Ranking minibinder variants against a DNA helicase

The target is a DNA helicase, or possibly one domain of it: MNLTETNAFLAWVTQHDGRVSNAPSAVEIWQASLNNATPAEAKQAILEHYRGNEDTPASPAGIRKRTLTIRTTAEAQTRAITATAPVKHPNSWRSRNPEEWDRLTEQGKQDRRAELAARGLL

The starting design is a minibinder of 63 residues: SEYERNKALAEEIASYREYYFKEGYEEYGRQATDVLFYILKKSELPKKDPMESLLFEFLLLSQ

Here is the predicted structure of the unmutated complex.
């Protein structure tokens, strides 16, 4: 985000949490942390932060980390249409442990369903 | 230590997940998501690290 976008972003954030400053010095710090993020990624990161934690104000470093995860996931999802024959990652743990990979995949699937059920989301 | 081994493994699996989704291998990306979810849940990393807690919640809600 540029300075103009960062200023608008912080004006929006401070409406939800007054502990987050939108002073000019804060805008510079946040812009430096979010220089490669889009406004949409930054907004989503803020919403995710406050969904799980209202005790601490959003921080530039914490939100930067969230935007990196959001971007990586979004890029992968927009590219996914039909899997071609996959190129396995060389020297990867998966290549060294194919049976364990399959076992953990099934276990992770079961654990995710159990956690969703425990939260009433199934 | 067990914590450090689990963190290193979680980081390795997260790199596979990123690679697979970035290259359009959606099915392998979903498998890596399931493996990563298992490691995070078993290791209890989300209880000690807020960023891992966010990743755990994101993986939980992914389909």

Every structure described here is a computed model, and every binding outcome is a prediction drawn from those models, not a measurement.

The first variant changes the binder's Tyr25 to Asn and Met51 to Trp. Computed binding goes down, so the start remains the current lead. Tyr25 sits in a loop and rests on the target's Pro86, while Met51, in helix 4, has no stable partner. Losing an aromatic ring against proline may matter, but the variant cannot be placed reliably and neither edit is tested alone.

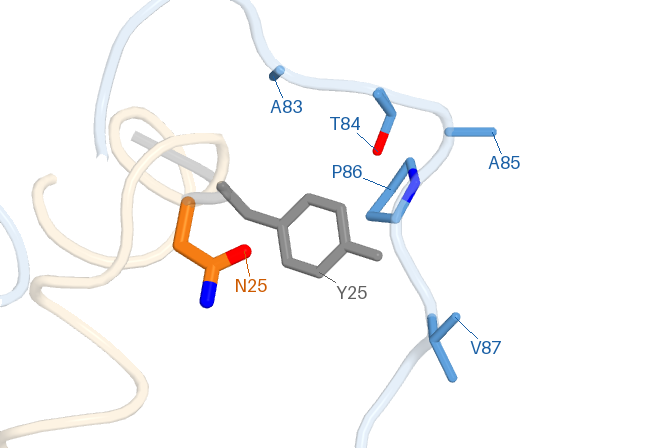
Tyr25 to Asn overlaid on the earlier pose near the target's Ala85, Pro86 and Val87, with the old side chain gray, the new one orange and target residues blue. These views use one predicted model apiece and draw its polar contacts as dashes; the description keeps to bonds found in a majority of the models.

Lys22 to Glu with Leu60 to Phe gives a predicted loss. Lys22, in helix 1, makes no lasting contact. Leu60, in helix 4, nestles against the target's Glu115, Leu116 and Arg119 and hydrogen bonds to Arg112 through its backbone. A rigid ring may fit there less well than leucine, though the new pose is uncertain.

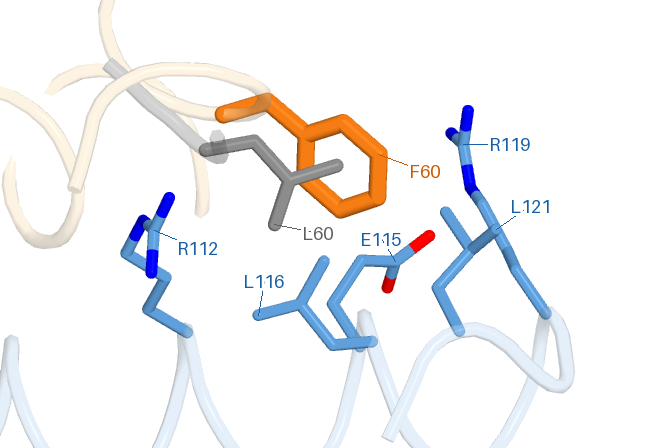
Leu60 to Phe beside the target's Arg112, Glu115, Leu116 and Arg119.

Changing Leu54 to Lys leaves the prediction about level, and the edit is not kept. This helix 4 leucine has no consistent contact with the target, which may explain the indifference. The model gives no dependable placement for the variant.

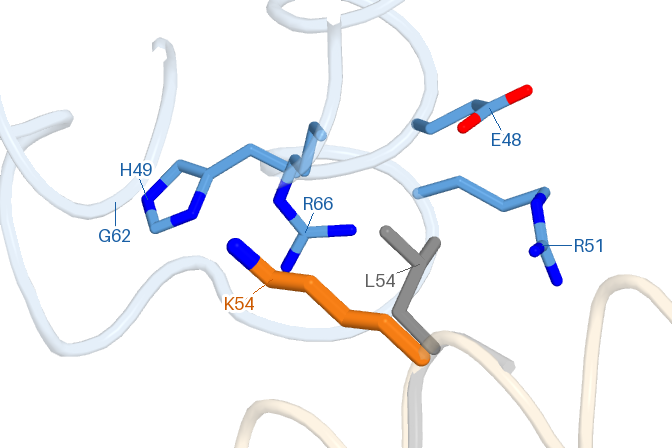
Leu54 to Lys overlaid on the earlier pose, with the target's Glu48, Arg51 and Arg66.

With Phe37 to Gln, the binder is predicted to bind more weakly. Phe37 projects from helix 2 onto the target's Asp111 and Arg112. Even charged side chains have carbon stretches that a ring can cover, and glutamine probably covers them less well, although its own contacts are unresolved.

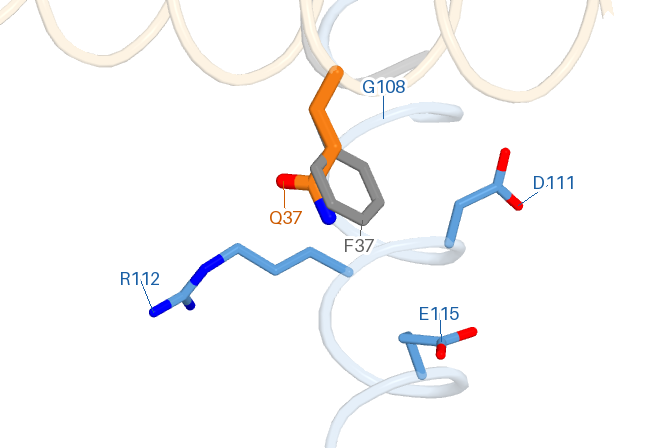
Phe37 to Gln overlaid on the earlier pose, by the target's Asp111, Arg112 and Glu115.

Tyr20 to Leu together with Tyr38 to Phe makes no real difference to computed binding, and the current lead stays. In helix 2, Phe38 lies against the target's Leu104 and Gln107 as tyrosine did, suggesting that the hydroxyl is dispensable. In helix 1, position 20 gives up a faint contact with the target's Arg94. The binder also shifts, bringing its Ile13 onto the target's Trp93 and its Tyr16 into a hydrogen bond with Arg94, with no net predicted benefit.

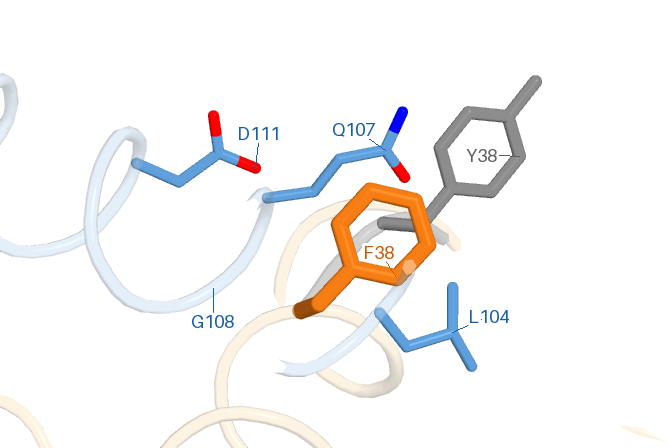
Tyr38 to Phe beside the target's Leu104 and Gln107.

A variant pairing Glu12 to Arg with Leu59 to Phe comes out behind in the prediction. Glu12, in helix 1, grazes the target's Ser92, Trp93 and Arg96, while the backbone of Leu59, in helix 4, hydrogen bonds to the target's Arg112. A new positive charge near Arg96 could be repelled, but without a trustworthy pose either edit could be responsible.

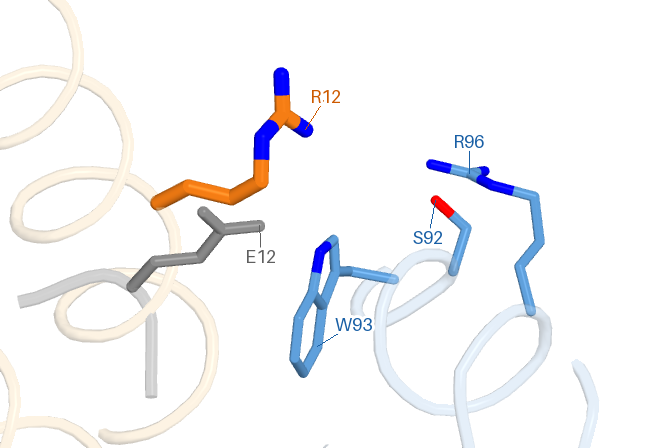
Glu12 to Arg near the target's Ser92, Trp93 and Arg96.

Ala32 to Leu plus Leu54 to Ile ranks lower in predicted binding. Ala32, in helix 2, sits directly against the target's Trp101, whereas Leu54 has no regular partner. The variant has no clear placement, but a plausible reading is that leucine crowds a spot where alanine lets the helix approach closely.

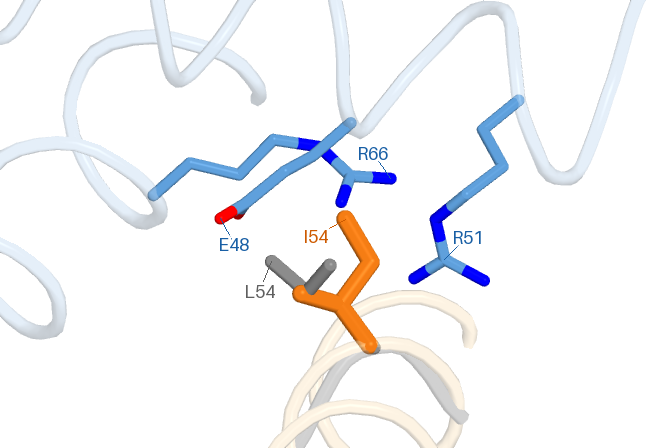
Leu54 to Ile overlaid on the earlier pose, with the target's Glu48, Arg51 and Arg66.

Changing Tyr16 to Glu brings a predicted gain, and this variant becomes the current lead. The helix 1 tyrosine only brushes the target's Ser92 and Trp93. Glutamate settles against both and hydrogen bonds to the Trp93 backbone. Trp93 lies at the start of a target helix, where exposed backbone NH groups tend to welcome a carboxylate, which likely explains the gain. Nearby, the binder's Ile13 now meets Trp93, and its Tyr20 hydrogen bonds to the target's Arg94 and leans on Trp101.

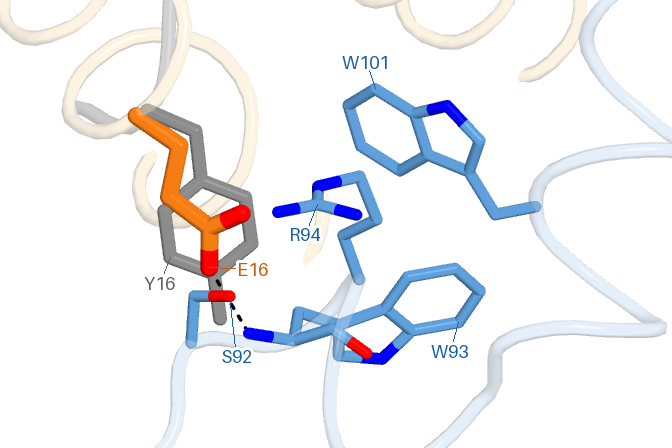
Tyr16 to Glu by the target's Ser92, Trp93, Arg94 and Trp101, with the old binder overlaid on the new pose.

Adding Lys42 to Asn and Leu54 to Lys sends computed binding up, and both join Glu16 in the current lead. Neither old residue has a steady contact. In a shifted pose, Asn42 in helix 2 hydrogen bonds to the target's Asp111, and Lys54 lies against the target's Thr72. These additions seem to outweigh what the binder gives up: Phe37 leaves the target's Glu115, and Leu59 loses its backbone bond to Arg112. Lys54 alone was neutral earlier, but that was without Glu16, so the credit cannot go to Asn42 by default.

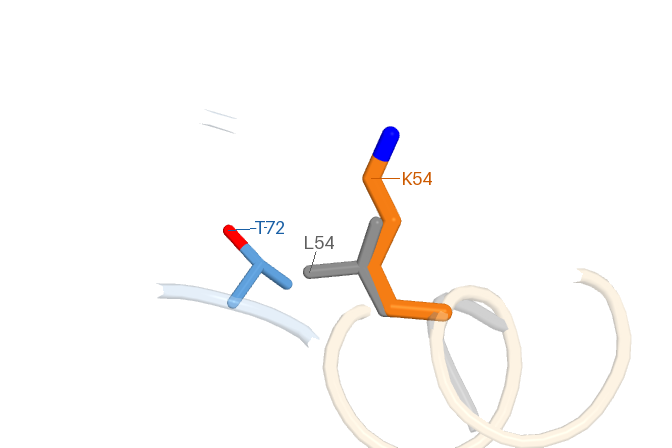
Leu54 to Lys beside the target's Thr72, with the old binder overlaid on the new pose.

Glu16 to Lys, on its own, produces a predicted loss. In the current lead, Glu16 hydrogen bonds to the backbone of the target's Trp93 and Arg94. A lysine side chain cannot accept such bonds, and this one merely skims the target's His89 and Ser92. As the binder moves, its Glu12 takes up a bond to the Trp93 backbone and its Tyr20 and Tyr25 reach the target's Pro86, apparently without making up the difference.

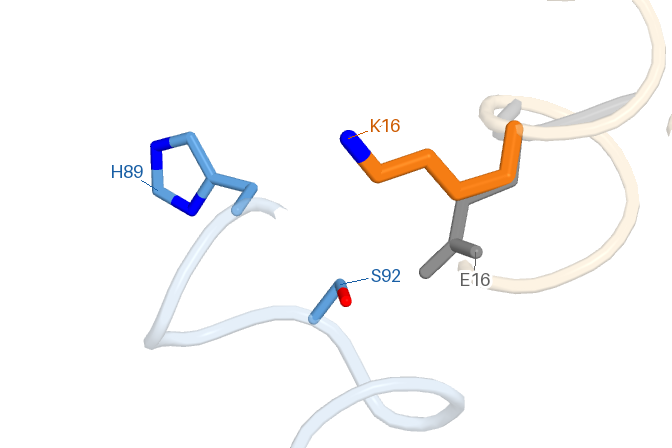
Glu16 to Lys near the target's His89 and Ser92, with the old binder overlaid on the new pose.

Combining Glu16 to Ile with Tyr38 to Arg lowers computed binding. Ile16 contacts the target's Trp93 and Trp101 but cannot make glutamate's hydrogen bonds, and the binder's Glu12 again bonds to Trp93 in an altered pose. Arg38 hydrogen bonds to the target's Gln107 and forms a salt bridge with Asp111, yet it leaves Leu104, and the binder's Asn42 loses its own bond to Asp111. The new contacts may simply displace more useful ones.

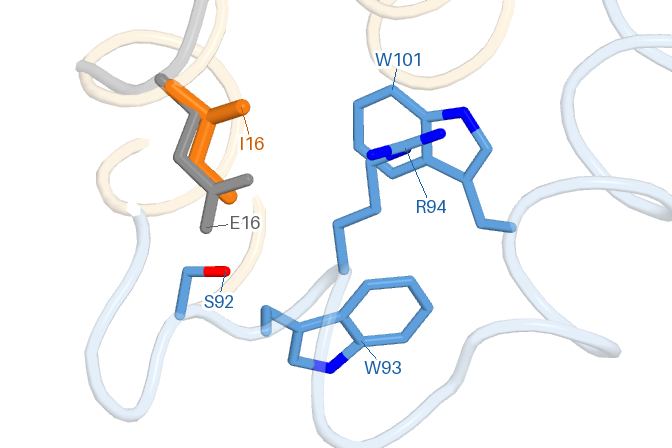
Glu16 to Ile by the target's Trp93 and Trp101, with the old binder overlaid on the new pose.

Glu11 to Tyr with Gln31 to Pro falls far behind in the prediction. Glu11, in helix 1, is only at the fringe of the target's Arg79 and Ala83. Gln31, in helix 2, hydrogen bonds to the target's Trp101 and fits against it and Thr105. Proline cannot make that bond and tends to disrupt helices, making it the likelier cause, though no reliable pose confirms this.

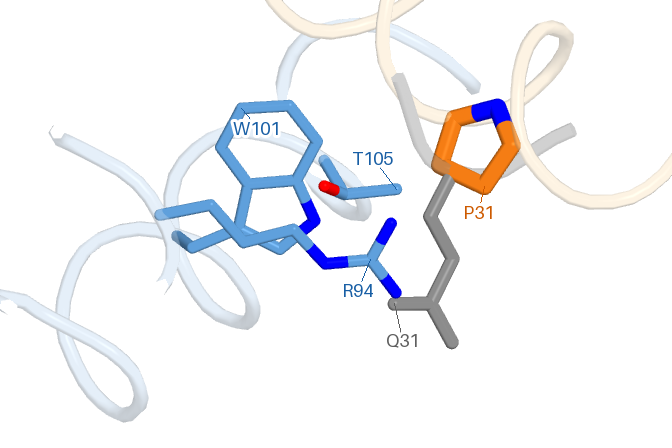
Gln31 to Pro beside the target's Arg94, Trp101 and Thr105.

For Glu11 to Phe and Glu16 to Phe, the result is a large predicted loss. Phe11 finds the target's Ile81, and Phe16 moves to the target's Val87, Pro90 and Asn91. The repositioned helix 1 picks up other contacts, including a hydrogen bond from its Glu18 to the target's Thr82. However, Glu16's bonds are gone, and the binder's Glu12 and Tyr20 come off the target's Trp93 and Trp101, respectively. Extra contact elsewhere appears to be a poor trade for that site.

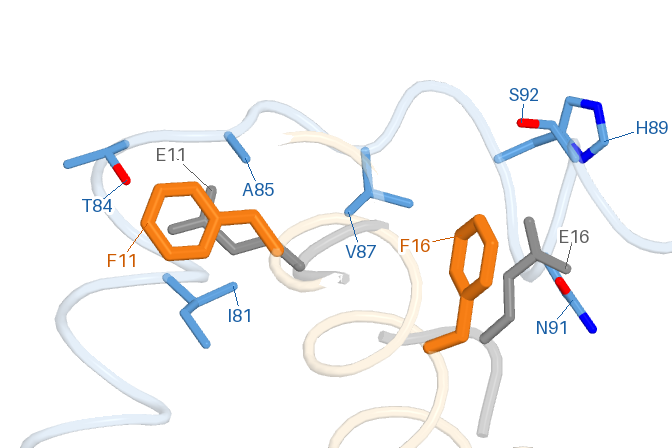
Glu16 to Phe and Glu11 to Phe, with the target's Ile81, Val87, Asn91 and Ser92.

The variant with Met51 to Ser and Leu60 to Glu is predicted to bind far more weakly. In the current lead, Met51 rests on the target's Glu75 and Ala76, and Leu60 still occupies the patch around the target's Leu116. Both edits remove hydrophobic surface from helix 4, and Glu60 could also be repelled by the target's Glu115. The new arrangement is too uncertain to check either idea.

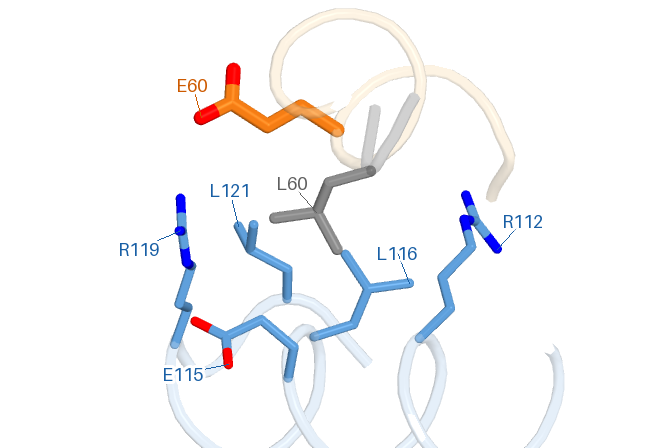
Leu60 to Glu overlaid on the earlier pose, by the target's Glu115, Leu116 and Arg119.

Glu18 to Leu with Glu52 to Tyr comes out ahead in the prediction and becomes the current lead. In helix 1, position 18 leaves the target's Ile81 and keeps just a light touch on Thr82. In helix 4, position 52 trades a salt bridge with the target's Arg79 for a tyrosine against Ile81. The binder's Met51 also moves onto the target's Ala80 and Ile81, and its Phe37 regains Glu115. Better hydrophobic cover around Ile81 is a reasonable explanation, though the edits are not separated.

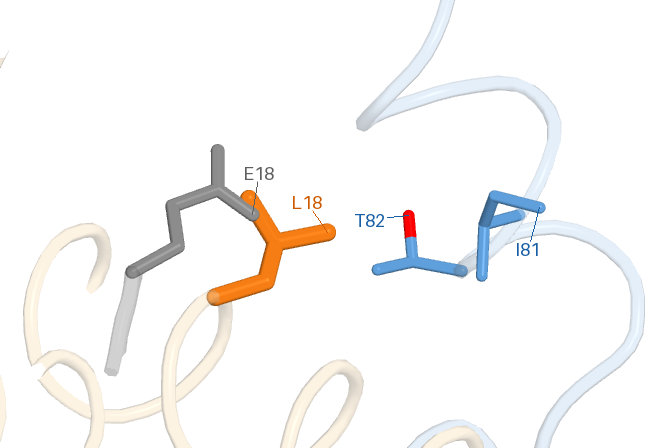
Glu18 to Leu near the target's Ile81 and Thr82.

Pairing Glu16 to Lys with Phe58 to Ala takes computed binding down, so neither is kept. Lys16 retains contact with the target's Ser92 but loses Trp93. Phe58, in helix 4, spans the target's Ala74, Glu75 and Thr78, whereas alanine reaches only Ala74. The binder's Glu12, Ile13 and Ala14 gain contacts, while its Tyr20, Phe37 and Asn42 lose some. Since Lys16 was already unfavorable alone, the cost of removing the ring is unclear.

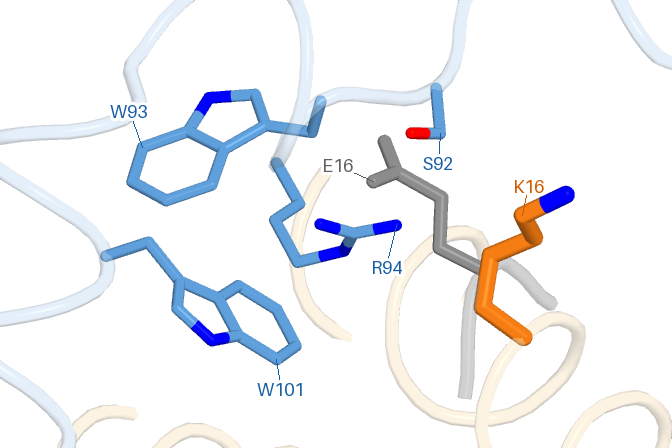
Glu16 to Lys beside the target's Ser92, Trp93, Arg94 and Trp101.

The best design overall carries Tyr16 to Glu, Glu18 to Leu, Lys42 to Asn, Glu52 to Tyr and Leu54 to Lys. It is predicted to bind far more tightly than the start, and its interface is modeled with confidence.

Its sequence is: SEYERNKALAEEIASERLYYFKEGYEEYGRQATDVLFYILKNSELPKKDPMYSKLFEFLLLSQ

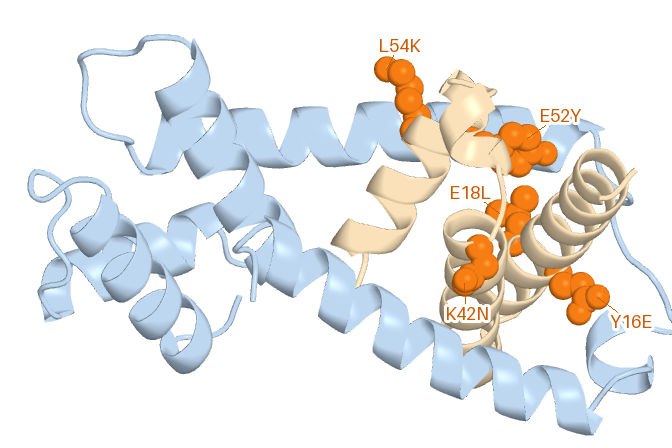
The whole final complex, with the target pale blue, the binder pale orange and side chains that differ from the start as orange spheres.

On helix 1, the predictions favor glutamate at binder position 16, where it can accept a hydrogen bond from the target's Trp93 backbone. It beats tyrosine and lysine in direct comparisons, and paired edits containing isoleucine or phenylalanine also rank lower. Around it, the binder's Leu9, Glu12 and Ile13 cover Trp93, while its Tyr20 links the target's Arg94 and Trp101.

On helix 2, the favored pattern is a hydrogen bonding Gln31 and a small Ala32 against the target's Trp101, followed by aromatic rings at 37 and 38. Of these, Phe37 has the most direct support. The binder's Lys41 and Asn42 supply polar partners for the target's acidic Glu115 and Asp111.

On helix 4, the predictions lean toward sizable hydrophobic or aromatic side chains, although the evidence comes from paired edits: Met51 and Tyr52 on the target's Ile81, Phe58 by its Ala74 and Thr78, and Leu60 against its Leu116. The binder's Lys54 ends up alongside the target's Gln77. Overall, the predictions argue against replacing Glu16, putting proline or extra bulk where helix 2 meets the target's Trp101, and swapping the binder's hydrophobic contact residues for small or polar ones.